# Substitutions in a minibinder against flagellar basal-body rod protein FlgF

Target, FlgF from Pseudomonadota: MQNNSIYVGLSSLITLERRMDAIAHNVANASTVGFRGEGTKFDTIVSDKASDDVSFATAGKSYIRTEAGPLIKTDNPLDVAVKGDAWMSFSTPQGQVYSRDGRMKMLSTGDPVSVTGNAILDVGGAPIVLNPGGGAPRISSDGAIYQNGVQVGAIGLYTIPADADLAYAGTSGVIPSKPAQPVVDDNSVGVVQGMIEGSNVDAMTEMTRLISISRAFEQVNNLLSQQEATVSEAIKTLGSKNG

Starting binder: MTPAERFRFRFAGDYRKPIEFLRRLMEAQGATEEERRAIDRLLELADKDPDAILDAMEDFLRSR

All structures and binding changes were computed predictions, not laboratory measurements.

## F7Y and L61S

Changing F to Y at position 7 and L to S at position 61 was predicted to diminish binding sharply. Binder F7 had touched target A24, and binder L61 had covered target M204, T205 and T208. The mutant could not be placed reliably; either new hydroxyl may have been unwelcome.

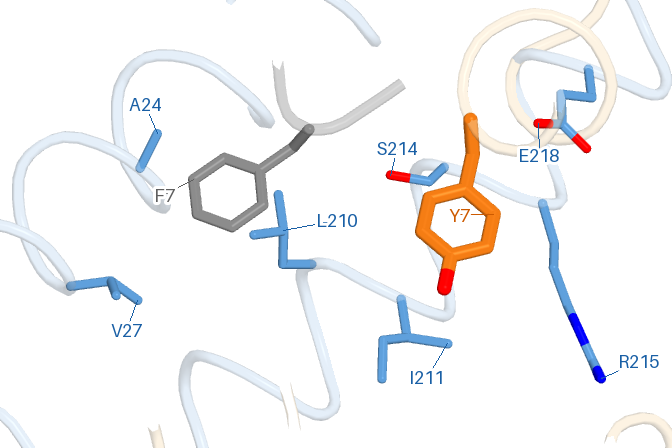
F7Y on the earlier pose near target A24, V27 and L210, with the old side chain gray, the new orange and target residues blue. Only one of the repeated predictions is pictured each time, with dashes for its possible hydrogen bonds; the text goes by what most predictions agree on, which may be fewer bonds.

## D51I and R64K

Predicted binding fell steeply with D to I at position 51 and R to K at position 64. Binder D51 had grazed target R215, while binder R64 had formed a salt bridge with target D202 and a hydrogen bond with T205. No dependable pose emerged, but lysine may not reproduce both interactions.

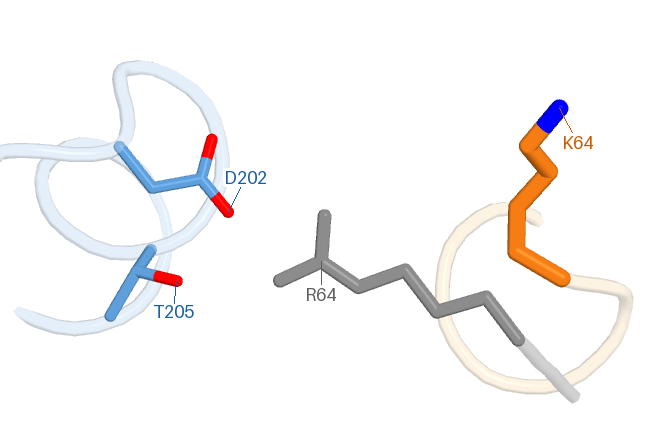
R64K beside target D202 and T205.

## Y15F, F21Q and R64L

Together, Y to F at position 15, F to Q at position 21 and R to L at position 64 were predicted to diminish binding. The original residues had respectively hydrogen-bonded to target R215, packed against V27 and M207, and paired with D202. Each substitution removed the relevant chemistry, although the resulting pose was uncertain.

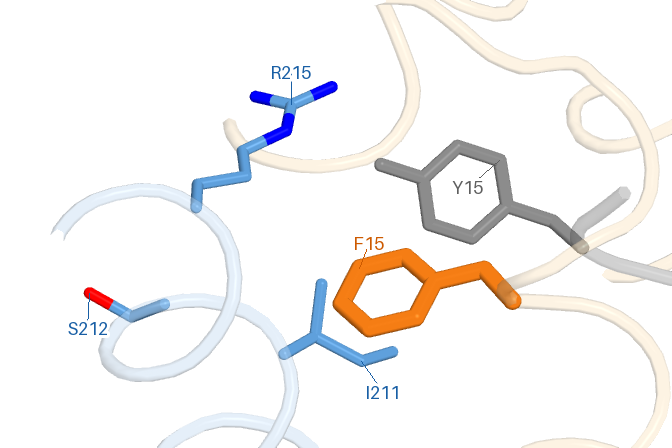
Y15F on the earlier pose, with target I211, S212 and R215.

## L54T and M57N

The mutant with L to T at position 54 and M to N at position 57 had greatly diminished predicted binding. In the binder's fourth helix, L54 had met target S212 and R215, and M57 target M207, T208 and I211. Placement was unreliable, and shorter polar residues probably could not replace this packing.

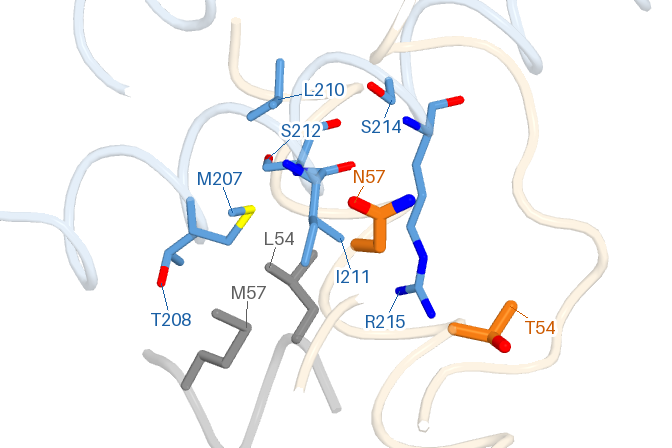
M57N and L54T on the earlier pose, facing target M207, I211 and R215.

## F7I and R10L

Substituting F to I at position 7 and R to L at position 10 was predicted to boost binding, giving a new running best. In the binder's first helix, I7 kept target A24 and added L210, perhaps fitting that nonpolar surface better than a ring. Position 10 made no steady contact before or after, while binder L54 gained target T208. Neither substitution was tested alone.

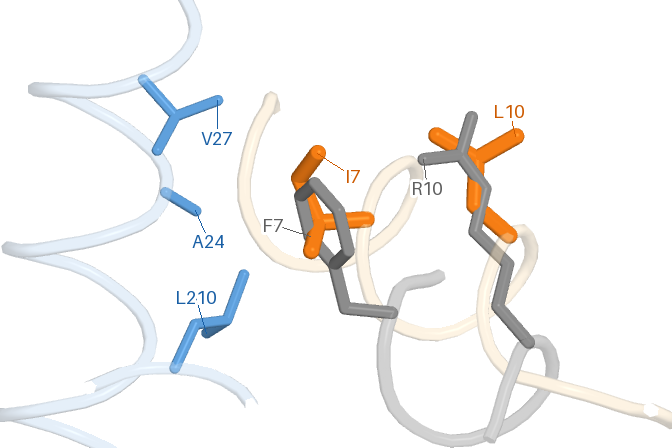
F7I and R10L with target A24, V27 and L210.

## P3R, L54S and M57I

A large predicted loss followed P to R at position 3, L to S at position 54 and M to I at position 57. Binder P3 had only brushed target A24, whereas binder L54 and M57 had lain along the target helix from M204 to R215. Disturbed packing there could explain the lack of a credible pose.

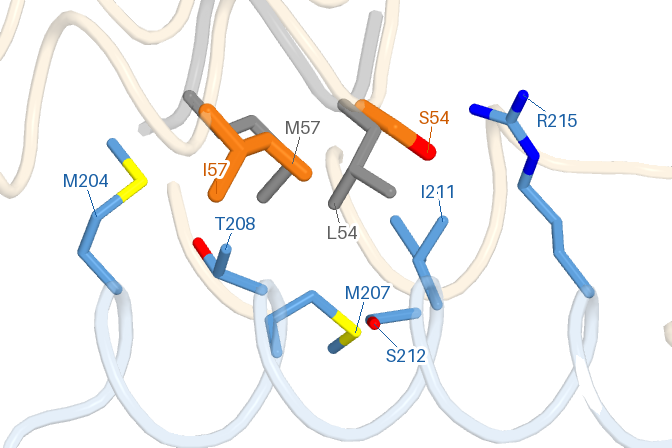
M57I and L54S on the earlier pose, along target M204, I211 and R215.

## L54A and M57I

Pairing L to A at position 54 with M to I at position 57 was predicted to diminish binding strongly. The pose was unresolved. Alanine may have fallen short of target T208 and S212, and branched isoleucine may have lacked methionine's flexible reach across target M204, M207 and I211.

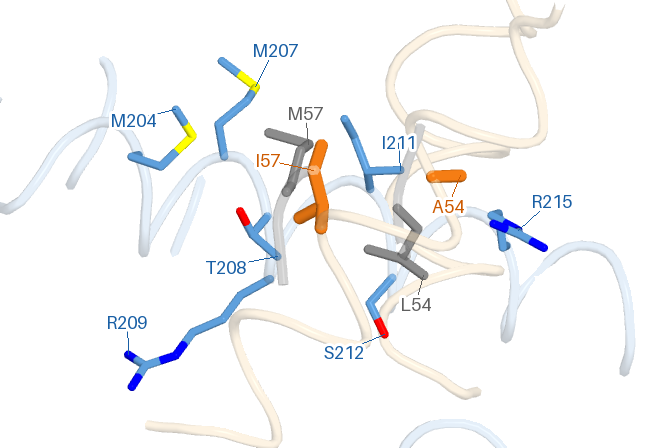
M57I and L54A on the earlier pose, near target M207, T208 and S212.

## A4K, R8D and L54Y

Modelled binding dropped markedly with A to K at position 4, R to D at position 8 and L to Y at position 54. Binder A4 and R8 had only skimmed target D21 and M20, respectively. Tyrosine might have crowded leucine's site at target T208, S212 and R215, but no reliable pose confirmed this.

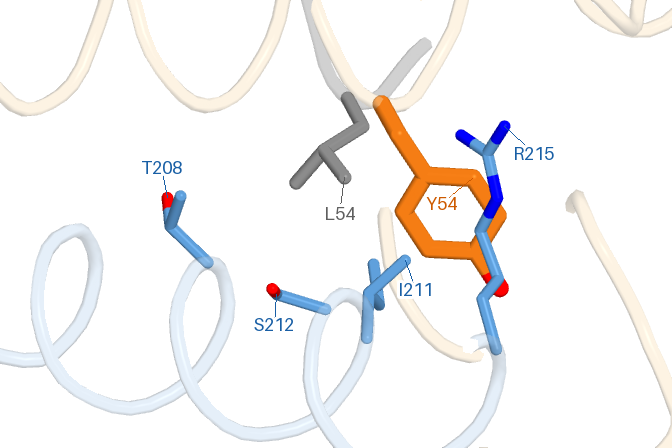
L54Y on the earlier pose, against target T208, S212 and R215.

## I53H and M57F

Changing I to H at position 53 and M to F at position 57 greatly diminished predicted binding. Binder I53 had scarcely reached target I211, while binder M57 had packed broadly beside it. Placement was uncertain; a rigid ring may have fitted methionine's site poorly.

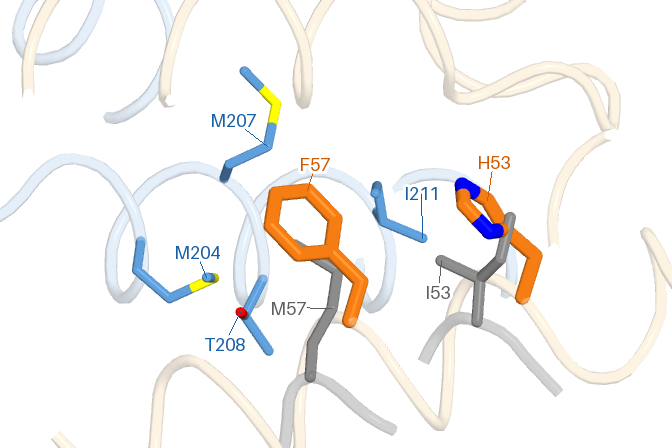
M57F and I53H on the earlier pose, with target M204, M207, T208 and I211.

## R8H, Y15M and M26V

The combination of R to H at position 8, Y to M at position 15 and M to V at position 26 was predicted to boost binding and became the running best. Binder H8 replaced a marginal contact with target M20 by a hydrogen bond to S214, a possible source of the gain. Binder M15 and V26 retained target I211 and M204, respectively. Elsewhere, binder I39 replaced L42 against target M204, binder L54 lost target T208, and binder E35 approached the like-charged target D202.

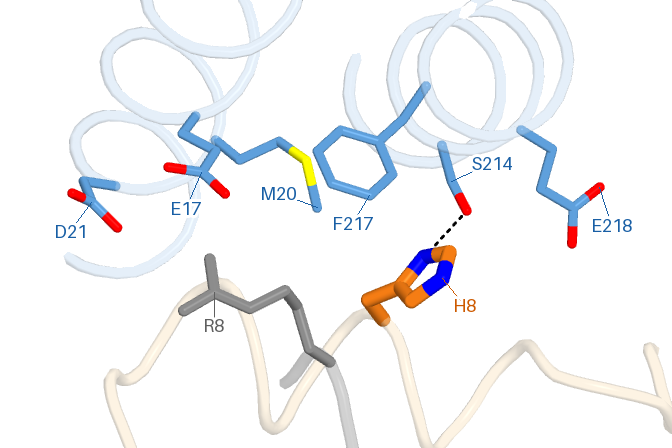
R8H among target M20, S214 and F217.

## R6L and V26M

With R to L at position 6 and V to M at position 26, predicted binding was boosted substantially, and this mutant became the running best. Binder R6 had lacked a steady contact, but L6 met target V27, M207 and L210, a hydrophobic patch that plausibly suited leucine. The restored binder M26 kept target M204. Binder P3 gained target A24, H25 and A28, although binder F11 lost target L210 and I211, and binder F21 lost target M207.

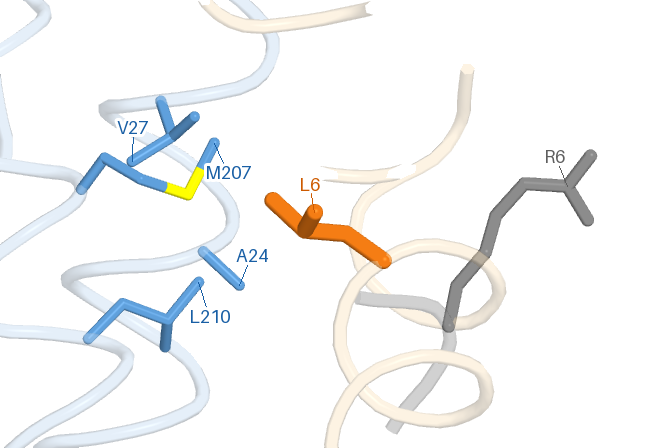
R6L near target V27, M207 and L210, with the old binder laid onto the new pose.

## D14Q, F21Q and L54S

Substituting D to Q at position 14, F to Q at position 21 and L to S at position 54 was predicted to diminish binding severely. Binder loop residue D14 had made no stable contact. Binder F21 had covered target V27 and A28, and binder L54 target I211, S212 and R215. Lost hydrophobic packing may explain why no pose was convincing.

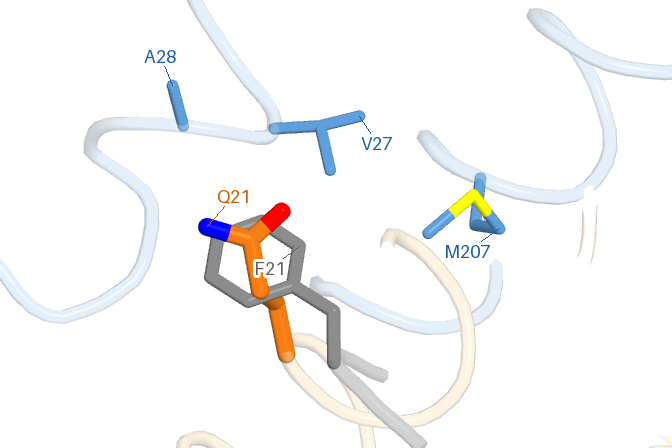
F21Q on the earlier pose, beside target V27, A28 and M207.

## L6E and L25K

Computed binding was much diminished by L to E at position 6 and L to K at position 25. Both binder leucines had touched target V27, the first also meeting M207 and L210, the second A30 and A203. The mutant lacked a reliable pose, consistent with the cost of burying charges against nonpolar residues.

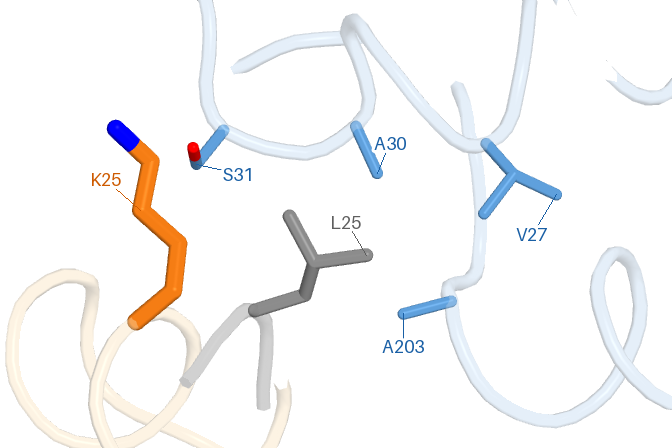
L25K on the earlier pose, near target V27, A30 and A203.

## F21V, L25F and L54E

Combining F to V at position 21, L to F at position 25 and L to E at position 54 sharply diminished predicted binding. Placement was again doubtful. The size changes may have spoiled packing around target V27, and any attraction between glutamate and target R215 apparently did not compensate.

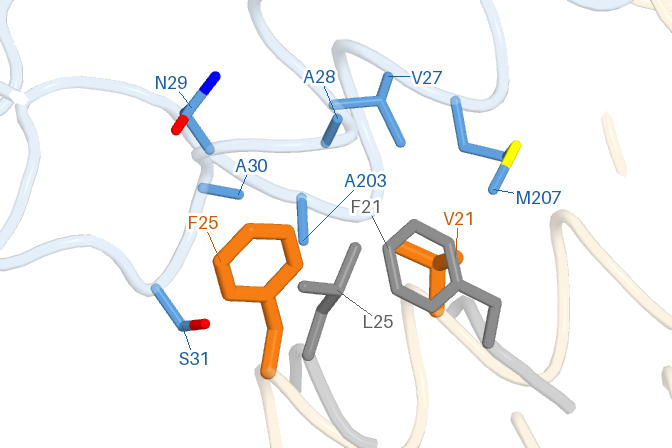
L25F and F21V on the earlier pose, facing target V27, A28 and A30.

## P3R and L54A

The substitutions P to R at position 3 and L to A at position 54 were predicted to diminish binding. Binder R3 lost target A28 but formed a salt bridge with D21, while binder A54 kept only target R215. Binder I7, L10 and L42 lost target M20, I211 and M204, respectively. Reduced packing seemingly outweighed the gains, which included a hydrogen bond from binder E58 to target S212.

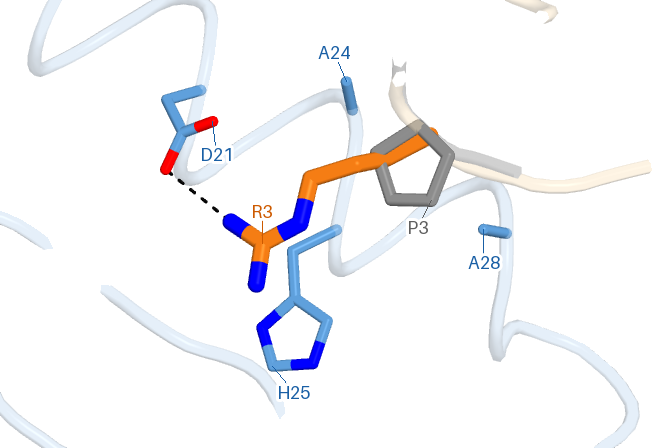
P3R with target D21, A24, H25 and A28.

## R6L, F7I, R8H, R10L and Y15M combined

The overall best design carried these substitutions and was predicted to bind far better than the start.

Final binder: MTPAELIHFLFAGDMRKPIEFLRRLMEAQGATEEERRAIDRLLELADKDPDAILDAMEDFLRSR

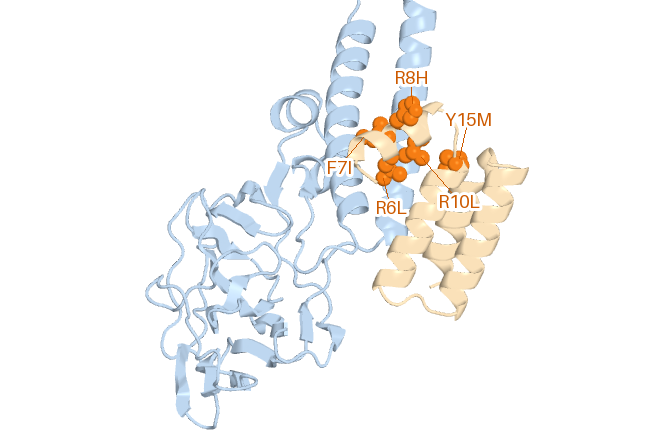
The final complex, with the target pale blue, the binder pale orange and side chains differing from the start as orange spheres.

The predictions favored a broad hydrophobic face against the target's helices. On the binder, this meant aliphatic L6, I7 and L10 around target A24, V27 and L210, aromatic F11 at target F217, and F21 and L25 at target V27. Binder L22, M26, F60 and L61 surrounded target M204, while L54 and flexible M57 covered target I211 and its neighbors. Polar anchors came from binder Q29, bonding to the target backbone at A30, V201 and A203, and binder R64, engaging target D202 and T205.

The predictions disfavored charges at binder positions 6 and 25, smaller or polar residues at 21 and 61, and every tested replacement of L54, M57 or R64. Because substitutions always came in groups, these individual preferences remain inferences.